The target is a bacterial protein containing an S1 motif domain. Its site is a face of beta strands and adjoining loops, where hydrophobic side chains lie among acidic and basic ones.

Target sequence: MSAEGLQVAKDCIEGITAEVEVGKLYRGKVVSIKDFGCFVEVLPGKDGLVHISELANFRVKKTEDIVKDGDEIWVKCIGVDDKGRVKLSRKAAMEERKAEFSDDEEGGEGPDTSDDSEE

The binder is an antibody Fv, which starts as: VH: QVQLVQSGAEVKKPGSSVKVSCKASGGTFSDYDYSWVRQAPGQGLEYLGEVYSEFGATNYNKKFKGRVTITADKSTSTAYMELSSLRSEDTAVYYCARDSDKSYSWLDTIAYWGQGTMVTVSS VL: DVVMTQSPLSLPVTLGQPASISCRSSQSVETAFGNSYLNWFQQRPGQSPRRLIYKATNRDSGVPDRFSGSGSGTDFTLKISRVEAEDVGVYYCMQNRQSPPTFGQGTKLEIK

Modelled complex:
């Protein structure tokens, strides 16, 4: 069995059953606002929870102070619950992207999409 | 396999409170989230709120905010809905519902329903 | 809140004939990835609701294949290819794209 043949088979399976991977960054779209956070769709038919404590590196009083329905935001998959539902963090994603551009300030040019291409 | 067994019918006076229980079986209780929906006699369905049992967070329909409290007790596998300051228009069948086993989506809720609890508010 | 409007509200049908129920939302219940979070429920007389369809087109476990859902965005249809006596009841659509989830007014299916 060749390494190339194995990789092609893995790619087909992942394409059919694409899953959100722990530790990966995604550019997702906010699909629901809740009192305790928001739901963000990161792949077709795949959504995760950004808990209000994961929205920013400061205390957030209301979810809608940070995000609105339909916003595109960077999120990091930080885990999967026992049922298999995805947990996301905007805070962790912002820290990872900020570290990638150590001199960047809020509102500066963001990094390229190289982290997204690793998916 | 999934069963949601609710507490029995209640007759209440205006101004009082009611607490309805929903005992869940057919899975690990904390894997699922529980919603409450009511149906006034001869009327349609109206969402009250939900509890996310893993971390105890709630979301409420703004029309009931301040009057409804939804909780989950992992030790008894039971979700609760308490409605306060009852009025005659709160007379309804109150249902609990659970999300699905077949979807890993946070948006795929209100899949399996309990048998309902009739709450009658009369003086 | 998203308003869900069903048509017709009363649907008399002859046994063995098809039935069609429309549901329209006041705003799109479709995500950017094209998924519509629209469910259909059946409530038989004296019973609690039962989910038939989720995400507009997916039949729930144990639901007969004579039931099918279609549509996207704001316009959705539940079809029963051949109505049986056990199909009597009220049918509700529900959106769960936007909080709070909201239901249509219901469509009462009757055998004429």
């Amino acid at each position: 069995m060749s390494a190339e043949g194995l990789q092609v088979a893995k790619d087909c399976i992942e394409g059919i059953t694409a899953e959100v991977e722990v530790g990966k960054l995604y550019r997702g779209k906010v699909v629901s606002i809740k009192d305790f956070g928001c739901f963000v769709e990161v792949l077709p038919g795949k959504d995760g929870l950004v808990h209000i404590s994961e929205l920013a590196n400061f205390r957030v009083k209301k979810t809608e102070d940070i995000v609105k329905d339909g916003d595109e935001i960077w999120v990091k998959c930080i885990g999967v619950d026992d049922k298999g539902r995805v947990k996301l963090s905007r805070k962790a994603a912002m820290e990872e992207r900020k570290a990638e551009f150590s001199d960047d300030e809020e509102g500066g040019e963001g990094p390229d999409t190289s982290d997204d291409s690793e998916e | 396999q999934v069963q949601l067994v609710q507490s029995g019918a209640e007759v209440k006076k205006p101004g009082s409170s009611v607490k309805v229980s929903c005992k869940a079986s057919g899975g690990t209780f904390s894997d699922y989230d529980y919603s409450w929906v009511r149906q006034a006699p001869g009327q349609g369905l109206e969402y009250l709120g939900e509890v996310y049992s893993e971390f105890g967070a709630t979301n409420y329909n703004k029309k009931f905010k301040g009057r409804v409290t939804i909780t989950a007790d992992k030790s008894t596998s039971t979700a609760y809905m308490e409605l306060s300051s009852l009025r005659s228009e709160d007379t309804a069948v109150y249902y609990c519902a659970r999300d699905s086993d077949k979807s890993y989506s946070w948006l795929d809720t209100i899949a399996y329903w309990g048998q309902g609890t009739m709450v009658t508010v009369s003086s | 809140d998203v308003v869900m409007t069903q048509s017709p509200l009363s649907l008399p049908v002859t046994l063995g004939q098809p039935a069609s129920i429309s549901c329209r939302s006041s705003q799109s219940v479709e995500t950017a990835f094209g998924n519509s979070y629209l469910n259909w429920f059946q409530q038989r007389p004296g019973q609690s609701p039962r989910r038939l369809i989720y995400k507009a087109t997916n039949r729930d476990s144990g639901v007969p294949d004579r039931f099918s859902g279609s549509g996207s965005g704001t316009d959705f249809t539940l079809k029963i290819s051949r109505v049986e006596a056990e199909d009597v009841g009220v049918y509700y659509c529900m959106q769960n794209r936007q909080s709070p989830p909201t239901f249509g007014q219901g469509t009462k299916l009757e055998i004429k």

All structures and binding outcomes here are computational predictions, with no experimental measurements behind them. Numbering is sequential along each chain. Binder residues are marked VH or VL, and all others belong to the target. Each variant is made from the working design, the best so far, and compared with it.

## Variant 1

Problem: In CDR-H3, VH Ser103 grazes target Lys83, and VH Tyr104 rests against Lys83 and Gly84. After changing VH serine 103 to arginine and VH tyrosine 104 to phenylalanine, does the binder bind more or less avidly?

Solution: Less avidly, the prediction says, so neither is kept. The arginine meets Gly84, while the phenylalanine touches Glu19, Lys46, Gly84 and Val86 and forms backbone hydrogen bonds with Asp47 and Gly84. These added contacts do not explain the decline.

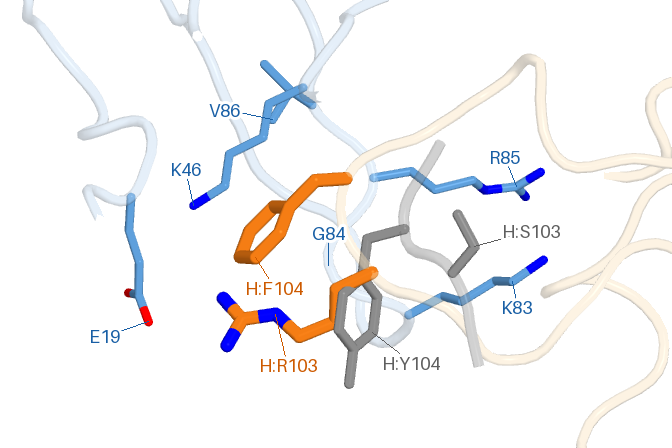
VH serine 103 to arginine and VH tyrosine 104 to phenylalanine, with old side chains gray, new ones orange, and target residues, including Lys83, Gly84 and Val86, blue. Here and below, any dashes link polar atoms that lie close in one sampled model; the text follows the consensus of the predictions, so the two can differ.

## Variant 2

Problem: VH Asn59 in CDR-H2 lies against Lys34 and Phe36 and hydrogen-bonds to the Asp35 backbone. VL Tyr37 in CDR-L1 skims Glu41, Gly45 and Asp47. Are VH asparagine 59 to arginine and VL tyrosine 37 to phenylalanine a help, a hindrance, or neither?

Solution: A large predicted hindrance, and both are dropped. The complex cannot be modelled reliably, so the new contacts are unknown. Arginine beside Lys34 may bring repulsion.

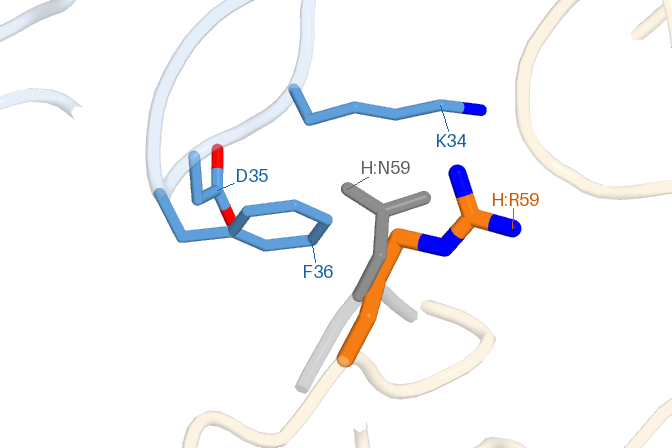
VH asparagine 59 to arginine, with target Lys34, Asp35 and Phe36.

## Variant 3

Problem: VH Glu50 in CDR-H2 forms a salt bridge with Lys34. VL Thr31 in CDR-L1 touches target Val31 and hydrogen-bonds to Glu41. Suppose we change VH glutamate 50 to alanine and VL threonine 31 to valine. What happens to binding?

Solution: It is expected to weaken, so the working design stands. The alanine makes no lasting contact, and the valine, lacking a hydroxyl, retains only target Val31. Either lost polar interaction could contribute.

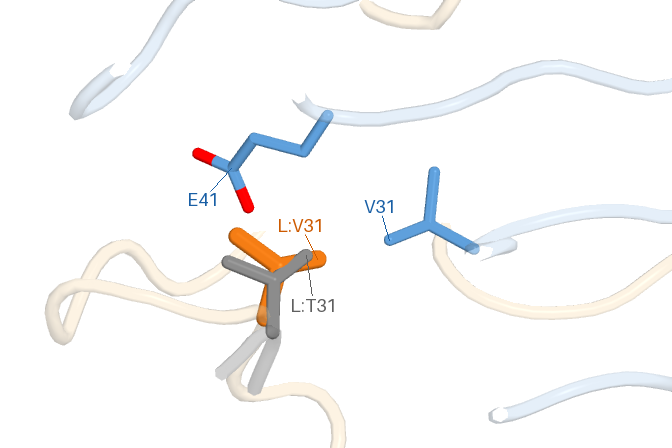
VL threonine 31 to valine, with target Val31 and Glu41.

## Variant 4

Problem: VH Tyr32 in CDR-H1 leans on Lys83, and VH Ser105 in CDR-H3 hydrogen-bonds to Asp47. Would VH tyrosine 32 to aspartate with VH serine 105 to tryptophan make a stronger or weaker candidate?

Solution: Weaker, as modelled, and we keep neither. The aspartate pairs with Lys83, and the tryptophan lies against Lys46, Asp47 and Val86. However, the serine's hydrogen bond disappears, as does one from the VH Ser100 backbone to Lys83. The gains may not repay those losses.

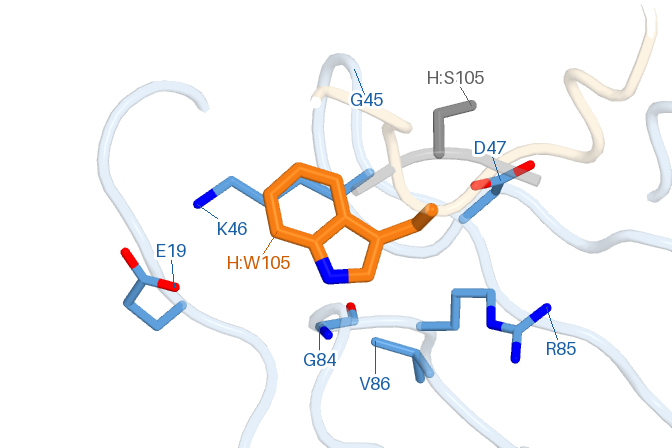
VH serine 105 to tryptophan, with target Lys46, Asp47 and Val86.

## Variant 5

Problem: VH Glu54 in CDR-H2 pairs with Lys87 but sits near the like-charged Asp81. VH Asp99 in CDR-H3 forms salt bridges with Lys83 and Arg85. Verdict on VH glutamate 54 to tyrosine with VH aspartate 99 to tryptophan?

Solution: Detrimental, by prediction, so both are discarded. The tyrosine touches and hydrogen-bonds to Lys87. The tryptophan scarcely reaches Arg85, which loses its hydrogen bond to the VH Asp31 backbone. A bulky ring may fit poorly here.

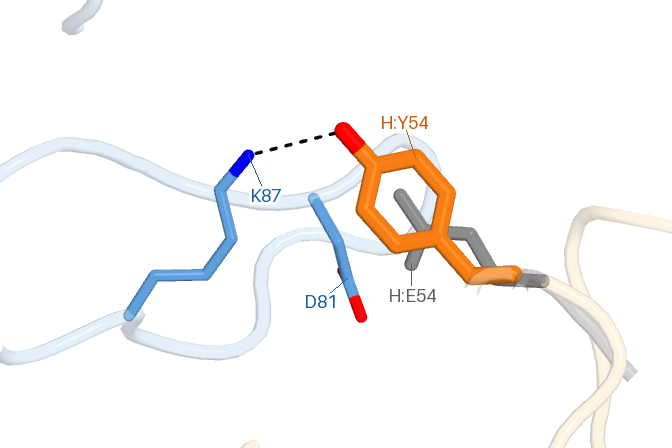
VH glutamate 54 to tyrosine, with target Asp81 and Lys87.

## Variant 6

Problem: VH Phe55 in CDR-H2 rests on Leu49 and His51, while VL Thr31 contacts target Val31 and Glu41. Following VH phenylalanine 55 to asparagine and VL threonine 31 to aspartate, how does the binder compare with the working design?

Solution: It is predicted to bind far worse and is set aside. No dependable arrangement of the complex emerges. Plausible causes are lost hydrophobic packing and a negative charge facing Glu41.

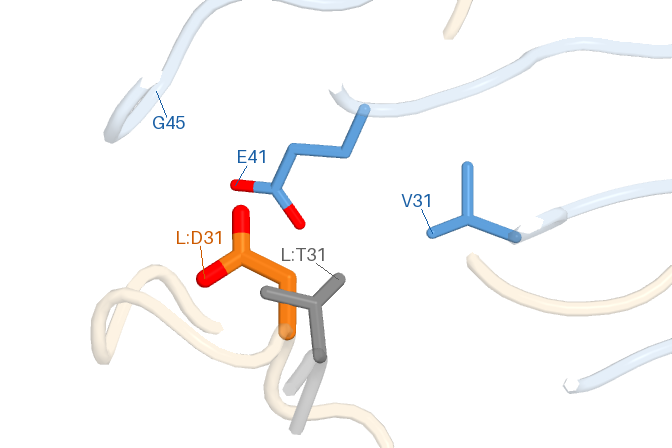
VL threonine 31 to aspartate, with target Val31, Glu41 and Gly45.

## Variant 7

Problem: In CDR-L3, VL Arg97 pairs with Asp69, touches target Val31 and hydrogen-bonds to its backbone. VL Ser99 contacts Lys34. After VL arginine 97 to lysine and VL serine 99 to threonine, is binding more or less avid?

Solution: Apparently neither; computed binding looks unchanged, and the working design stays. The lysine only brushes Val31 and Asp69, while the threonine gains a hydrogen bond to Lys34. Loss and gain may cancel.

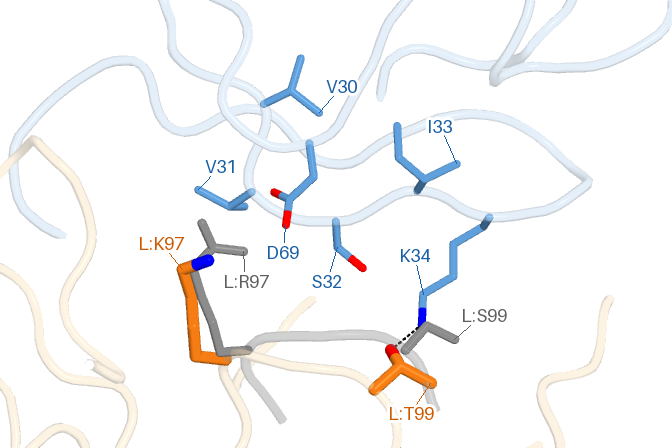
VL arginine 97 to lysine and VL serine 99 to threonine, with target Val31, Lys34 and Asp69.

## Variant 8

Problem: In CDR-H3, VH Asp99 pairs with Lys83 and Arg85, and VH Leu107 sits on target Val31 and Phe39. What is your verdict on VH aspartate 99 to glycine with VH leucine 107 to phenylalanine: help, hindrance, or neither?

Solution: A severe hindrance in the prediction, so neither is retained. The binder's placement is too uncertain to assign contacts. Glycine might loosen the loop, or the rigid ring might crowd Phe39.

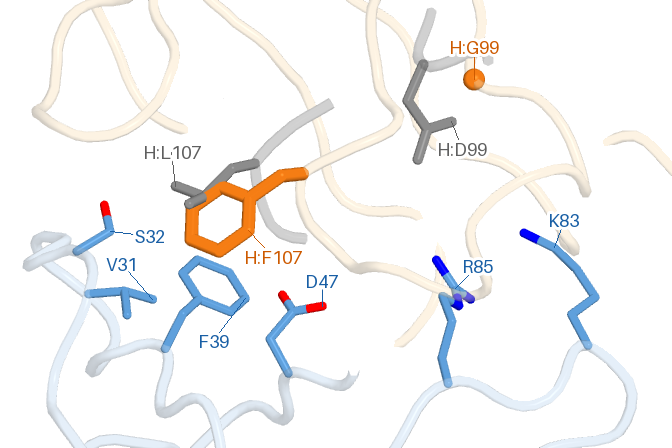
VH aspartate 99 to glycine and VH leucine 107 to phenylalanine, with target Val31, Phe39, Lys83 and Arg85.

## Variant 9

Problem: VH Leu107 contacts target Val31 and Phe39, and VL Ala32 in CDR-L1 touches Lys29. Suppose we change VH leucine 107 to methionine and VL alanine 32 to proline. What happens to binding?

Solution: It is expected to improve greatly, and both replacements enter the working design. The methionine keeps the same partners, the proline reaches Val31 as well as Lys29, and the VL Phe33 backbone gains a hydrogen bond to Glu41. Flexible methionine may settle better on the hydrophobic patch while proline steadies CDR-L1, but their contributions cannot be separated.

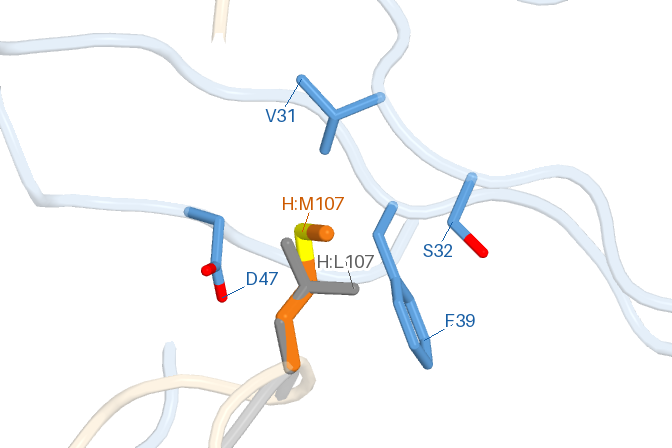
VH leucine 107 to methionine, with target Val31 and Phe39.

## Variant 10

Problem: VH Asp99 pairs with Lys83 and Arg85, and VH Ser105 hydrogen-bonds to Asp47. Would VH aspartate 99 to glutamine with VH serine 105 to glutamine give a stronger or weaker candidate?

Solution: Weaker, by prediction, so we leave both behind. VH Gln99 hydrogen-bonds to Arg85, but VH Gln105 merely skims Gly45 and Asp47. Although nearby CDR-H3 residues gain contacts, VH Asp33 loses its salt bridge to Arg85, and VH Ser100 its bond to Lys83. The longer side chains may shift the loop.

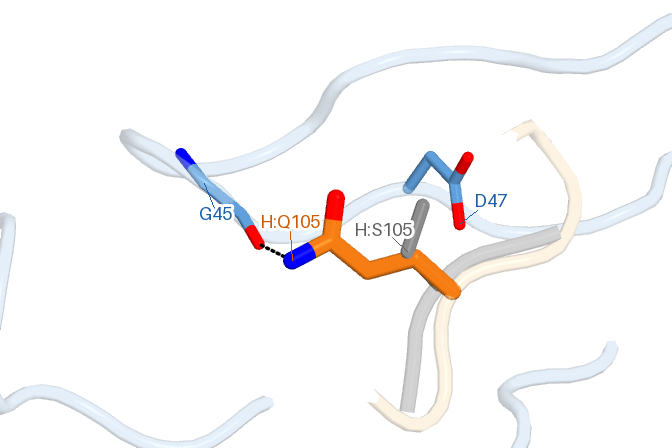
VH serine 105 to glutamine, with target Gly45 and Asp47.

## Variant 11

Problem: In the working design, VH Phe55 rests on Leu49 and VH Tyr104 on Gly84. Verdict on VH phenylalanine 55 to leucine with VH tyrosine 104 to threonine?

Solution: Beneficial, as computed, and both are carried forward. The leucine touches Phe36 as well as Leu49, and the threonine still meets Gly84. Leucine may fit this hydrophobic surface better, and the Gly84 contact seems to need no ring. Either replacement could supply the gain.

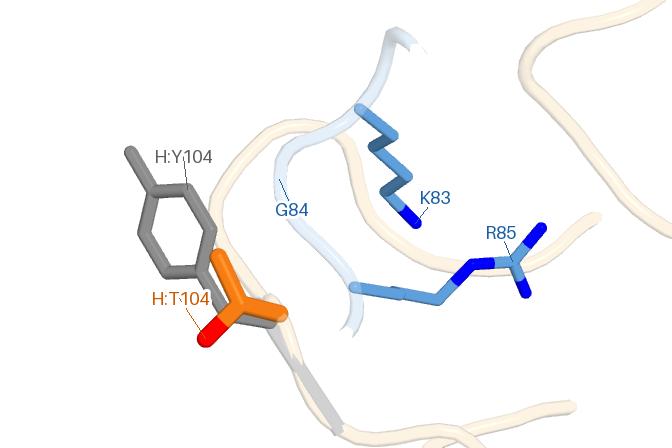
VH tyrosine 104 to threonine, with target Lys83, Gly84 and Arg85.

## Variant 12

Problem: VH Asp99 pairs with Lys83 and Arg85, and VL Gln98 in CDR-L3 hydrogen-bonds to Asp69. Following VH aspartate 99 to threonine and VL glutamine 98 to lysine, how does the binder compare with the working design?

Solution: It is predicted to bind better and becomes the working design. The lysine forms a salt bridge with Asp69. The threonine only grazes Lys83, which also loses contacts with VH Tyr32 and VH Ser100, while VH Asp31 is no longer close to the like-charged Asp82. The new charge pair and reduced repulsion may outweigh the losses. In this combination, the salt bridges of VH Asp99 appear dispensable.

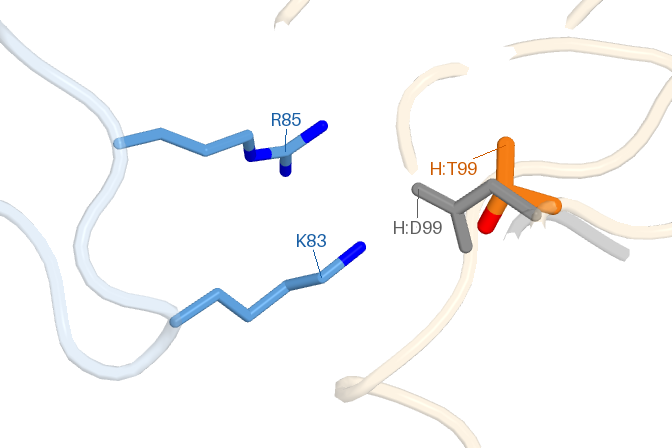
VH aspartate 99 to threonine, with target Lys83 and Arg85.

## Variant 13

Problem: VH Asp31 in CDR-H1 now hydrogen-bonds to Lys83 through its backbone, and VH Thr58 in CDR-H2 brushes Asp35 and Phe36. After VH aspartate 31 to glutamate and VH threonine 58 to asparagine, is binding more or less avid?

Solution: Apparently neither; modelled binding is similar, and the pair is not adopted. The glutamate skims Asp82, Lys83 and Arg85, and the asparagine hardly reaches Phe36. VH Tyr32 and VH Ser100 regain Lys83, perhaps offsetting a lost salt bridge between VH Glu50 and Lys34.

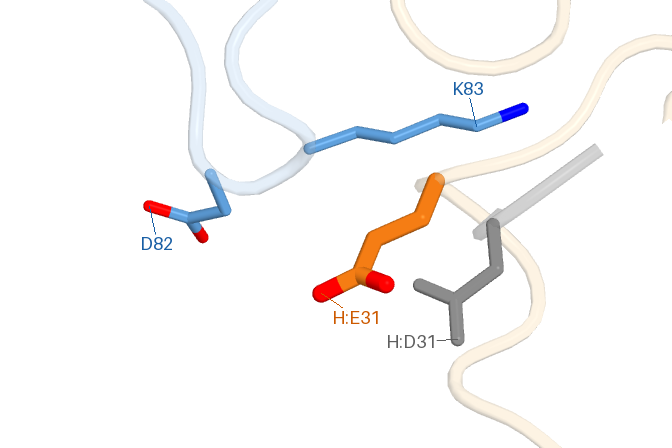
VH aspartate 31 to glutamate, with target Asp82 and Lys83.

## Variant 14

Problem: The VH Asp31 backbone bonds to Lys83, and VL Lys98 pairs with Asp69. Are VH aspartate 31 to tryptophan and VL lysine 98 to arginine a help, a hindrance, or neither?

Solution: Neither, really, in the prediction, so the working design holds. The tryptophan lies against Asp82 and Lys83, the arginine preserves the salt bridge, and VH Tyr32 and VH Ser100 recover their Lys83 contacts. Either basic side chain seems to suit Asp69, and the extra packing brings no evident benefit.

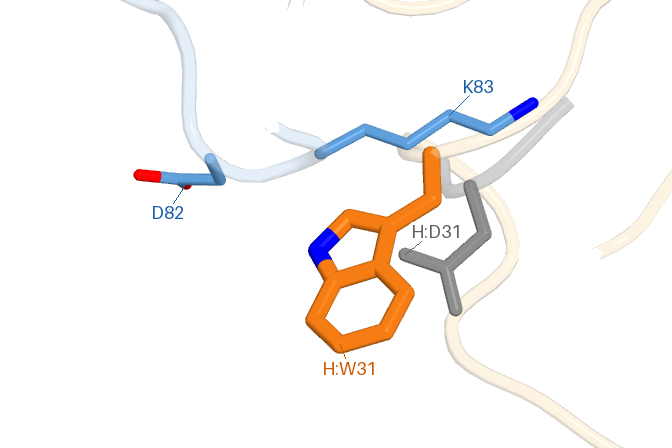
VH aspartate 31 to tryptophan, with target Asp82 and Lys83.

## Variant 15

Problem: VH Tyr52 in CDR-H2 contacts Phe36 and Phe39. VL Phe33 in CDR-L1 lies along Glu41, Val42, Leu43 and Pro44, its backbone bonded to Glu41. Suppose we change VH tyrosine 52 to valine and VL phenylalanine 33 to tyrosine. What happens to binding?

Solution: Little change is predicted, and neither is kept. The valine retains only Phe36, and the new tyrosine loses Val42 and the backbone bond. VH Leu55 loses its packing, and VH Met107 leaves Val31. Contacts gained from VH Asn59 to Phe36, VH Tyr60 to Asp35 and VH Ser100 to Lys83 may compensate.

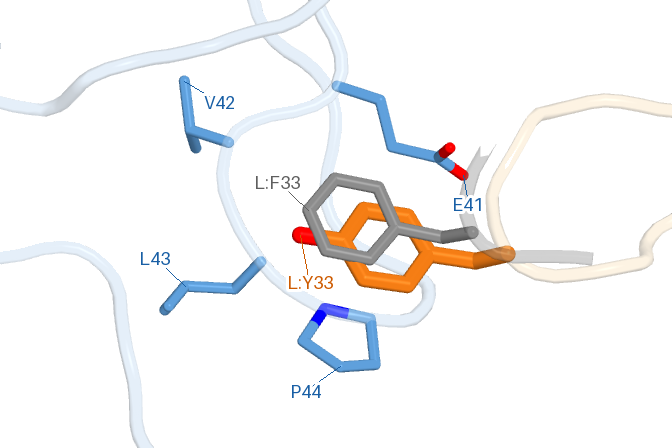
VL phenylalanine 33 to tyrosine, with target Glu41, Val42, Leu43 and Pro44.

## Variant 16

Problem: VH Met107 sits on target Val31 and Phe39, and VL Phe33 covers Glu41 through Pro44. Would VH methionine 107 to aspartate with VL phenylalanine 33 to arginine make a stronger or weaker candidate?

Solution: Far weaker, as computed, and both are rejected. The aspartate abandons the hydrophobic patch and, despite a backbone hydrogen bond to Asp47, brings like charges together there. The arginine forms a salt bridge with Glu41 but gives up Val42 through Pro44, and VL Thr31 loses its hydrogen bond to Glu41. Trading hydrophobic packing for charge is the likely cost.

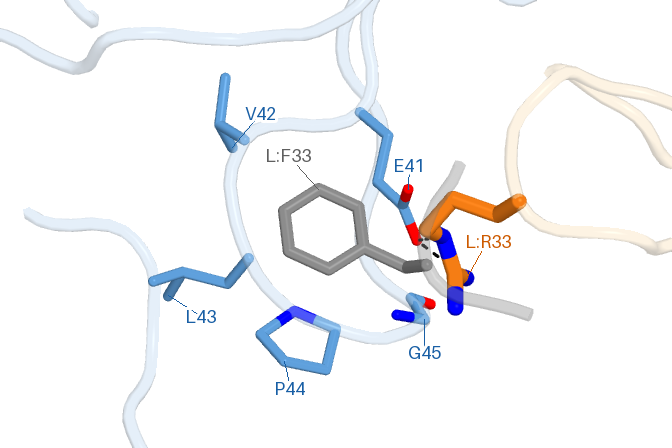
VL phenylalanine 33 to arginine, with target Glu41, Val42, Leu43 and Pro44.

## What the target wants

The best design is variant 12, predicted to bind far better than the start. It carries VH Leu55, VH Thr99, VH Thr104, VH Met107, VL Pro32 and VL Lys98, and its interface is modelled with confidence.

Final sequence: VH: QVQLVQSGAEVKKPGSSVKVSCKASGGTFSDYDYSWVRQAPGQGLEYLGEVYSELGATNYNKKFKGRVTITADKSTSTAYMELSSLRSEDTAVYYCARTSDKSTSWMDTIAYWGQGTMVTVSS VL: DVVMTQSPLSLPVTLGQPASISCRSSQSVETPFGNSYLNWFQQRPGQSPRRLIYKATNRDSGVPDRFSGSGSGTDFTLKISRVEAEDVGVYYCMQNRKSPPTFGQGTKLEIK

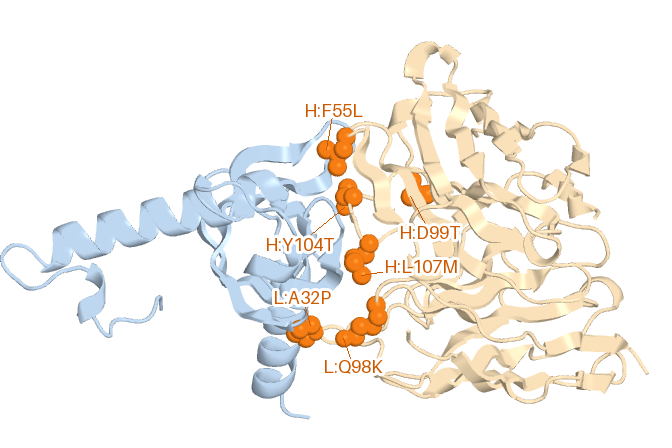
The whole final complex, with the target pale blue, the binder pale orange, and side chains that differ from the start as orange spheres.

The predictions favor a hydrophobic center. VH Trp106, never replaced, spans Phe39, Asp47, Gly48, Leu49 and Arg85. Around it they favor flexible, nonpolar VH Met107 on Val31 and Phe39, VH Leu55 on Phe36 and Leu49, and VL Pro32 followed by an aromatic ring at VL 33.

At the rim, they favor small hydroxyl side chains at VH 105 and VL 31, facing Asp47 and Glu41 respectively, and a positive charge at VL 98 for Asp69. Acidic VH Asp33 and VH Glu50 meet Arg85 and Lys34, VH Asn59 bonds to the Asp35 backbone, and compact threonine serves at VH 99 and VH 104.

Because the replacements come in pairs, these preferences remain inferences. With that caution, the predictions favor avoiding aspartate or phenylalanine at VH 107, aspartate at VL 31, asparagine at VH 55, arginine at VH 59 or VL 33, and long or bulky side chains at VH 99 and VH 105.